# Design review: a minibinder against NolU

The target was the NolU protein from Bradyrhizobium.

Target sequence: MRDPKVSGGSEPGAPVGHRPAIDMDGFCRLPARYIHVERFLACVPGIPPGLAARMLACNRLHRNLSERIVVHFGIDCCTAADIAERRSRIALLGGEQLRRVAELAGGVWHAHALRSTVLMNTLREVLGEFDPQLHKVALANIDLSPRSDRPLDRSSLADAIRSDGMQCLNAAIWQLPATLRSRILLRFPIDSPLGSPVSRRHQQLGPEIVDRVLADGMVP

Starting binder sequence: MLSKEERQERRNKKIRKFAEEKADTEEEQQNLFEGIKAYVEYLYDDADEEDAEAVIKFLRKIIEGN

Predicted complex (target, then binder):
Amino acid sequence: MRDPKVSGGSEPGAPVGHRPAIDMDGFCRLPARYIHVERFLACVPGIPPGLAARMLACNRLHRNLSERIVVHFGIDCCTAADIAERRSRIALLGGEQLRRVAELAGGVWHAHALRSTVLMNTLREVLGEFDPQLHKVALANIDLSPRSDRPLDRSSLADAIRSDGMQCLNAAIWQLPATLRSRILLRFPIDSPLGSPVSRRHQQLGPEIVDRVLADGMVP
Amino acid sequence: MLSKEERQERRNKKIRKFAEEKADTEEEQQNLFEGIKAYVEYLYDDADEEDAEAVIKFLRKIIEGN
């Protein structure tokens, strides 16, 4: 949706509305094209945020700035094997697309709870906070939903969907080669939950849930 | 002898030449020019050509890795 470059605060983690697709070659070679300005500022001490953003907008500067970025963060070159990774498509998803993947994955994770919710007001409240397809996707993939031995605590089901969905996405990201994972994280502000450690259950189950969500055509 | 406006025009010409060197399109050049001009004006009261040159030298070091 929005360019990952921050411009006037309207783009926290999302691409701009009219933007070219990021291809894998550019993603690997030119992190300056997509790095979040907060992370770039660490590479250019003394440069004010406004000027840093304007520098990142200059195509001619991208090669030199990208060299500075990968040196600063210690990021290796991508290999052909890294690019061929079957989940490498995650690298090219924008922030809104990643949010949607996480939400749908959380729906699948909690599909049993969604199926057994009998109070229409409760279900309507939960589903109103998410993509309209969440309920359908969750129930269609209920075979992937982990069994729960615990009832939900006092936190809302919506909060659980967000939390467990993010862990599923992070589990899929952690299975990527480090070169791709490090670059994905550069796209987002420093306080982003992307890349956070995940539980063993999410490590075991989350990546397949994410694969299924991506395959169901939620993402262009 | 030079008026404030004439000193600023000389300064801005230096900044614009650098922006033209570092950016391809007029939009990118103007955008970079505006950012550098604002930075120079933030750092120096009544900034002149030498102040802009100092900022440009710093930016070259950042961009080119010196």

All structures and outcomes here were computed predictions rather than measurements, and real binding may differ.

## 1. Y39→V + F58→Y + I62→D

In the starting binder, Y39 hydrogen-bonded to the target's G46 backbone and lay against P48 and L51. Binder F58 rested on target I47, while binder I62 met target V44 and R68.

What these substitutions did to predicted binding was weaken it greatly. No reliable placement emerged, so the cause was uncertain, though shortening Y39 and putting a charge beside target V44 could both have cost hydrophobic contact.

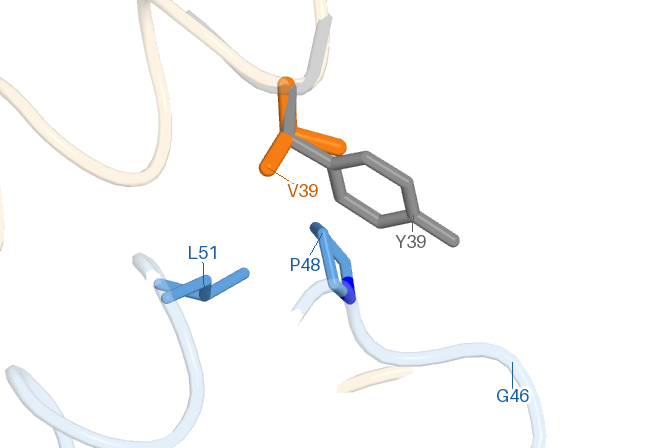
Y39→V overlaid on the earlier pose, with the old side chain gray, the new one orange and target G46, P48 and L51 blue. Dashes in these pictures mark polar contacts in a single prediction; the text follows the consensus of the predictions, so the two can differ.

## 2. K22→R + A23→L + F58→L

Binder K22 leaned on target L61, binder A23 grazed target C58 and R60, and binder F58 contacted target I47.

Predicted affinity decreased sharply against the starting design. L23 pressed on target C58, R60 and L61, R22 only brushed R60, and L58 still met I47. Some contacts formed elsewhere, but binder E21 lost its backbone hydrogen bond to target R60, and binder L32 left target C58. A larger residue at 23 may have displaced its neighbors.

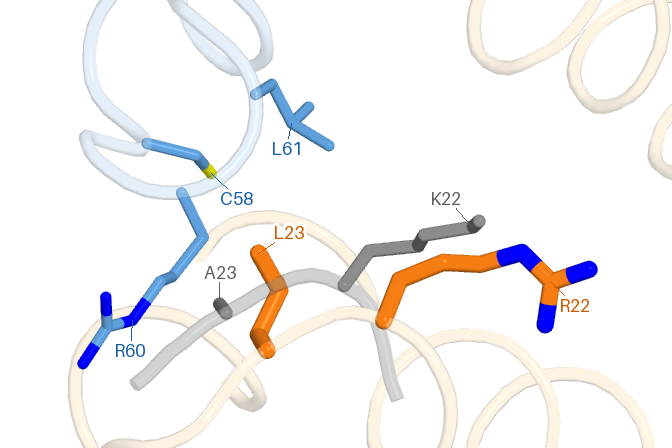
A23→L and K22→R beside target C58, R60 and L61.

## 3. A23→T + L32→V + I63→S

Binder A23 lightly touched target C58 and R60. Binder L32 and I63 shared target M55, and also reached C58 and L61 respectively.

Relative to the starting design, modelled binding deteriorated severely, and the binder could not be placed with confidence. Valine is shorter than leucine and serine is small and polar, so together they may have left the patch around target M55 poorly covered.

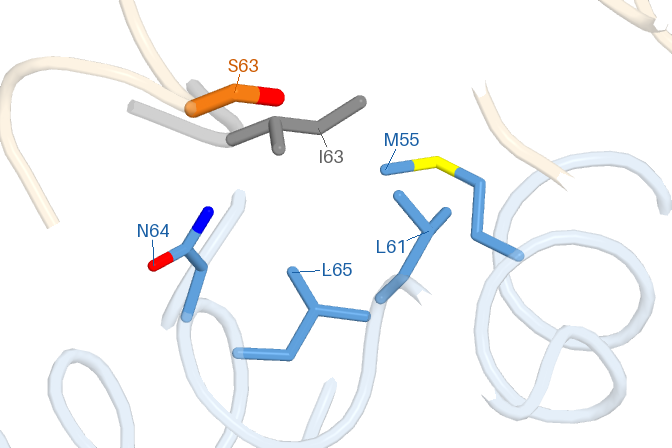
I63→S overlaid on the earlier pose, near target M55, L61, N64 and L65.

## 4. E20→A + I36→K + F58→L

Binder E20 and I36 made only glancing contact with target R60 and L51 respectively, while binder F58 sat against target I47.

The prediction amounted to a major downgrade to binding, with no dependable pose to inspect. Lysine at 36 might have brought charge into hydrophobic surroundings or disturbed the binder's fold, but it was never tested alone.

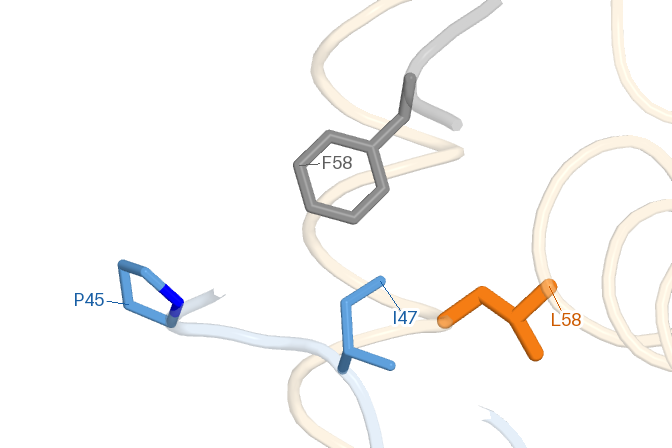
F58→L overlaid on the earlier pose, near target P45 and I47.

## 5. E21→A + L59→I + K61→E

The backbone of binder E21 hydrogen-bonded to target R60. Binder L59 contacted target L51, and binder K61 skimmed target R68.

The model said this candidate weakened the interface, so the starting design was kept. Each new residue preserved its predecessor's contact, and binder F58 and I62 added contacts with target G46 and I47 respectively. The contacts did not explain the decline.

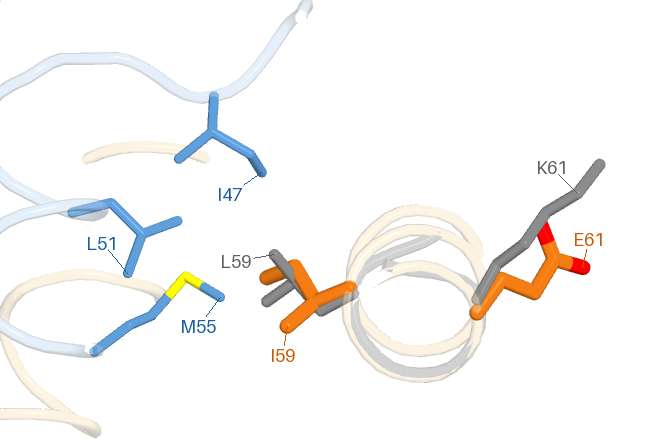
L59→I and K61→E near target I47, L51 and M55, with the old binder overlaid on the new pose.

## 6. G35→I

Binder G35, in the second helix, just reached target L51 and R54.

With G35→I in place, predicted binding fell steeply, and no trustworthy pose remained. Here a single substitution was responsible. Glycine lets a helix approach another surface closely, and a branched side chain probably had no room.

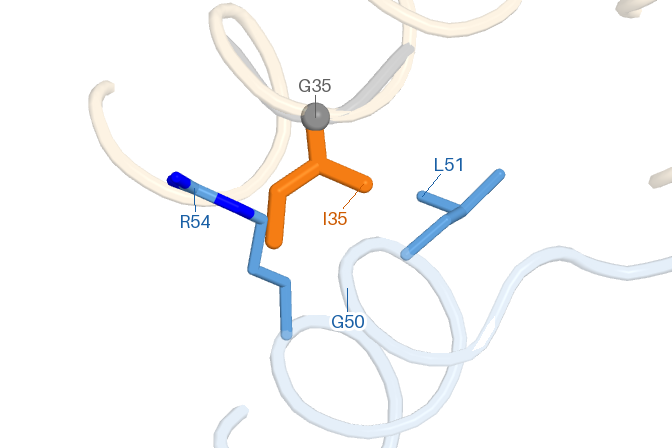
G35→I overlaid on the earlier pose, facing target G50, L51 and R54.

## 7. E9→K + K22→Q + I63→F

Binder E9 had no consistent contact with the target. Binder K22 and I63 both lay against target L61, and I63 also met target M55.

What this combination did to predicted binding was strengthen it, and it was carried forward as the best design so far. F63 kept the M55 and L61 contacts and hydrogen-bonded through its backbone to target N64. Q22 only grazed the target, and K9 stayed unengaged. Binder Y39 and I62 gained contact with target I47, although I62 lost its backbone hydrogen bond to target R68. The aromatic ring may have covered the hydrophobic patch more fully, but no candidate separated the three substitutions.

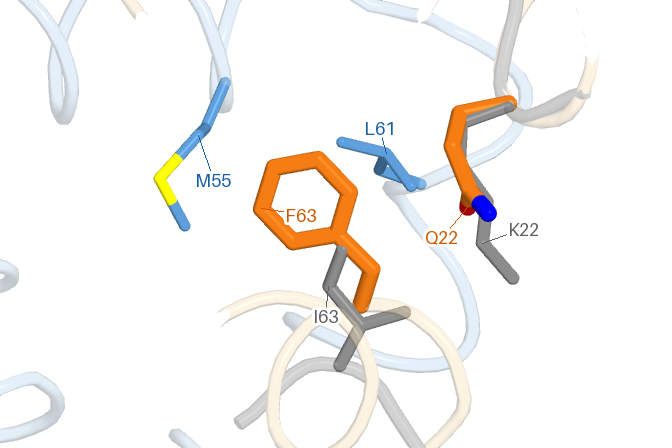
I63→F and K22→Q near target M55 and L61, with the old binder overlaid on the new pose.

## 8. G35→Y + A38→H + Y39→M

Binder G35 brushed target L51 and R54, and binder A38 had no stable partner. Binder Y39 bonded to the target's G46 backbone and covered I47, P48 and L51.

Against candidate 7, expected affinity decreased greatly, and the binder's position became uncertain. Tyrosine at 35 plausibly caused the crowding suspected for isoleucine, while methionine at 39 lacked the ring and hydroxyl of the original residue.

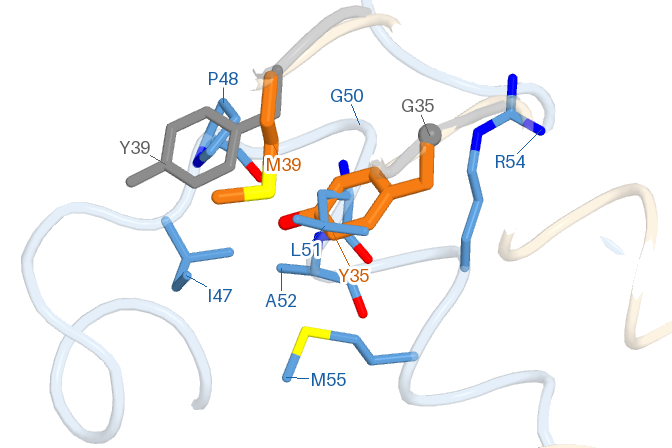
Y39→M and G35→Y overlaid on the earlier pose, near target I47, P48, L51 and R54.

## 9. N31→Y + Y44→F + A54→W

Binder N31 hydrogen-bonded to target R54 through side chain and backbone. Binder Y44 bonded to the target's R2 backbone and lay against R2 and P4, while binder A54 touched target M1.

Relative to the best design so far, computed binding deteriorated markedly. Y31 met target R54 and A57 but lost the side-chain hydrogen bond, and binder L32 left target C58. Neither F44 nor W54 held a lasting contact. Poorer pairing with target R54, loosening of the target's N-terminal loop, or both could have contributed.

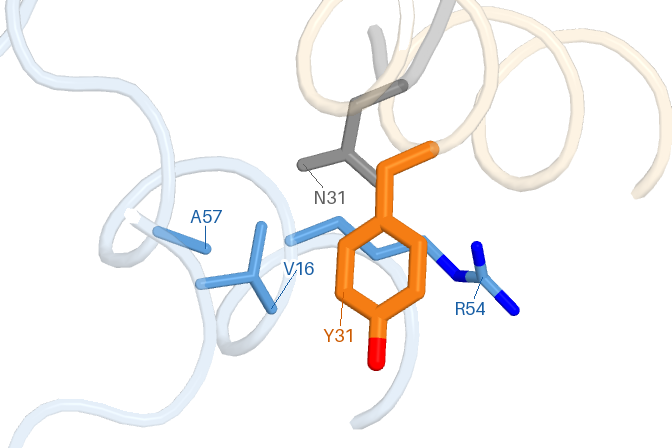
N31→Y beside target V16, R54 and A57.

## 10. F58→R

Binder F58, in the third helix, rested its ring on target I47.

This substitution came out as a predicted upgrade to binding and joined those of candidate 7 in the best design so far. R58 exchanged the I47 contact for a hydrogen bond to the backbone of target P45. A long hydrogen-bond donor probably suited this loop's backbone carbonyl, while binder Y39 and I62 still covered target I47.

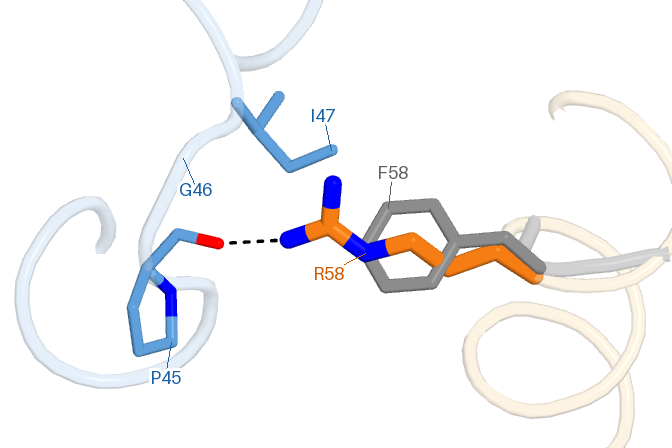
F58→R beside target P45, G46 and I47.

## 11. L43→M

Binder L43 leaned on target P4 and shared a backbone-to-backbone hydrogen bond with target K5.

The model said L43→M left the interface about as strong as in candidate 10, and leucine was retained. M43 reproduced both interactions, as might be expected of a similarly sized hydrophobic residue.

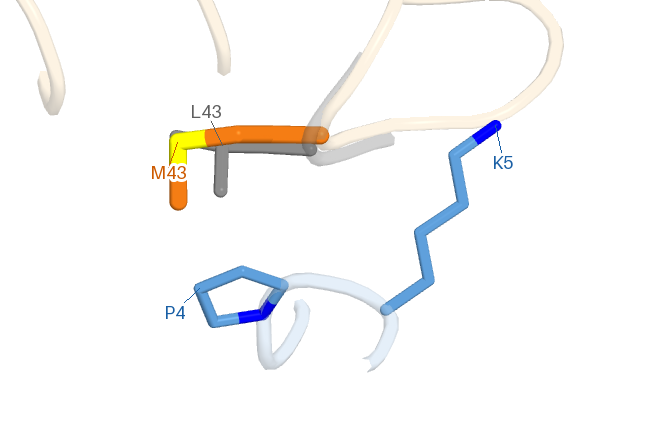
L43→M beside target P4 and K5.

## 12. A23→V + Y39→A + L43→H

Binder A23 grazed target C58 and R60. Binder Y39 engaged target G46, I47, P48 and L51, and binder L43 met target P4 and K5.

With these substitutions in place, predicted binding fell far below the best design so far. A39 reached only target P48, and H43 drifted to faint contact with target G46 and P48. V23 pressed on target C58, R60 and L61, and binder E21 lost its bond to R60, as in candidate 2. Binder N31 gained a bond to the target's R54 backbone, but binder L32 left target M55. Removing the tyrosine and crowding position 23 were both plausible causes.

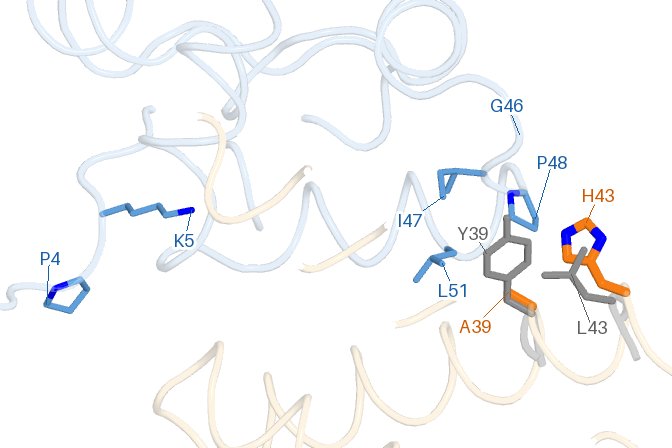
Y39→A and L43→H near target P4, K5, G46, I47, P48 and L51.

## 13. L43→I

Binder L43, at the end of the second helix, contacted target P4 and K5.

What L43→I did to predicted binding was leave it roughly as it was, and it was not adopted. I43 had no consistent target contact, suggesting that the leucine's interactions contributed little.

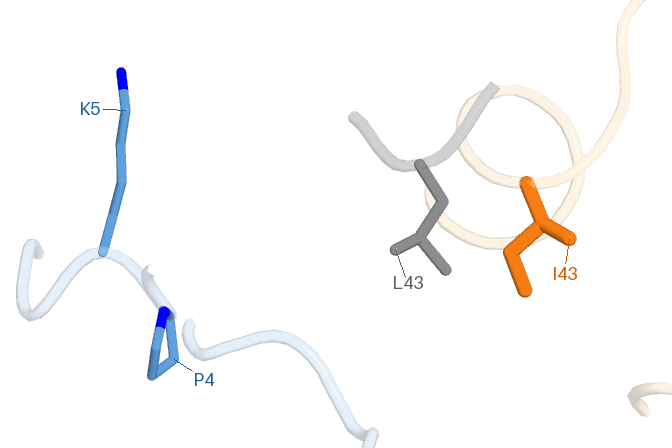
L43→I near target P4 and K5.

## 14. Y42→S

Binder Y42 lay against target G9 and hydrogen-bonded through its backbone to target K5.

Modelled affinity was approximately maintained, and the best design so far kept its tyrosine. S42 held neither contact, another sign that this stretch of the target's N-terminal loop offered little grip.

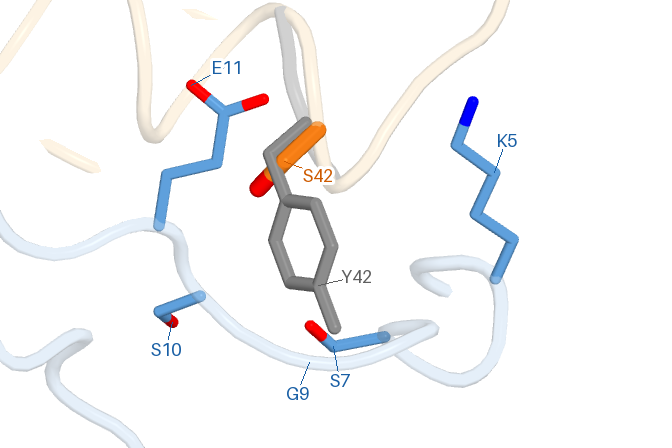
Y42→S near target K5, S7, G9, S10 and E11.

## 15. E28→W + L32→F + D51→Q

Binder E28 touched target C58 and bonded to the N59 backbone. Binder L32 sat against target M55 and C58, and binder D51 formed a salt bridge with target R2.

Relative to the best design so far, predicted binding deteriorated sharply, and the pose shifted. W28 met target R54 and A57, F32 spread across target R54, M55, C58 and L61, and Q51 disengaged. Binder E34 lost its salt bridge with target R54. The bulky rings may have forced the shift, gaining surface contact at the expense of polar pairing.

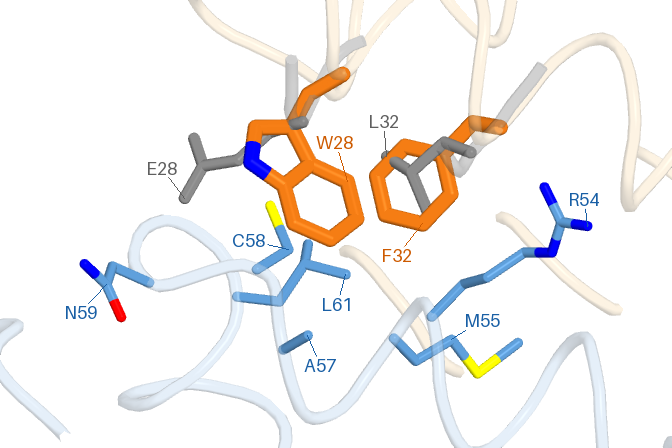
E28→W and L32→F beside target R54, M55, A57, C58, N59 and L61.

## 16. I62→L

Binder I62 nestled against target V44, I47 and R68.

The prediction made this an essentially neutral substitution for binding, and isoleucine stayed. L62 kept those contacts and also reached target M55, suggesting that either aliphatic shape served here.

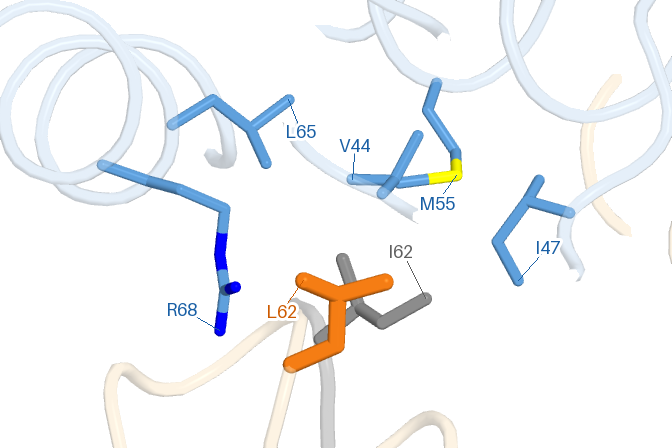
I62→L among target V44, I47, M55, L65 and R68.

## The final design and what NolU wanted

The best design overall was candidate 10, carrying E9→K + K22→Q + F58→R + I63→F. It was predicted to bind better than the starting design, and its interface was modelled with confidence.

Final binder sequence: MLSKEERQKRRNKKIRKFAEEQADTEEEQQNLFEGIKAYVEYLYDDADEEDAEAVIKRLRKIFEGN

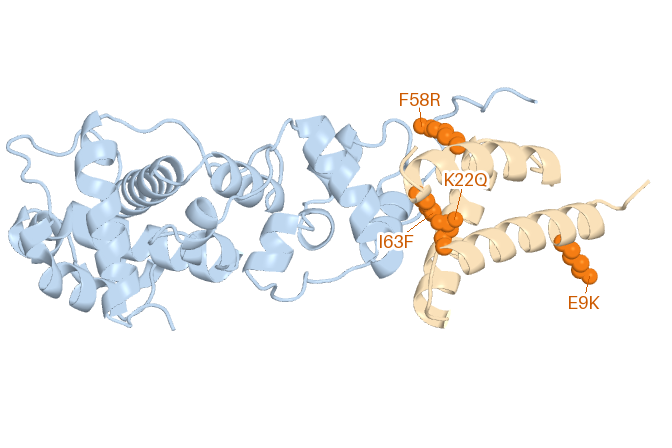
The final complex, with the target pale blue, the binder pale orange and side chains differing from the start as orange spheres.

The predictions favored hydrophobic cover over target V44, I47, L51, M55 and L61. The binder supplied it with leucines at 32 and 59, isoleucine or leucine at 62, phenylalanine at 63, and a tyrosine at 39 that also bonded to the target backbone. The preferences at 32, 39, 59 and 63 rested on combined substitutions and remained tentative.

Around that patch, the predictions favored polar partners. The clearest was arginine at binder position 58, reaching the backbone of target P45. Binder N31 and E34 paired with target R54, binder D24 with target R60, and binder E28 with the backbone of target N59. Binder positions 42 and 43 tolerated the single substitutions tried.

The firmest thing to avoid was bulk at binder position 35, where the predictions favored glycine. With less certainty, they also argued against enlarging binder A23, replacing Y39, placing large rings at 28, 31 or 32, and putting charged or small polar residues at 36, 62 or 63.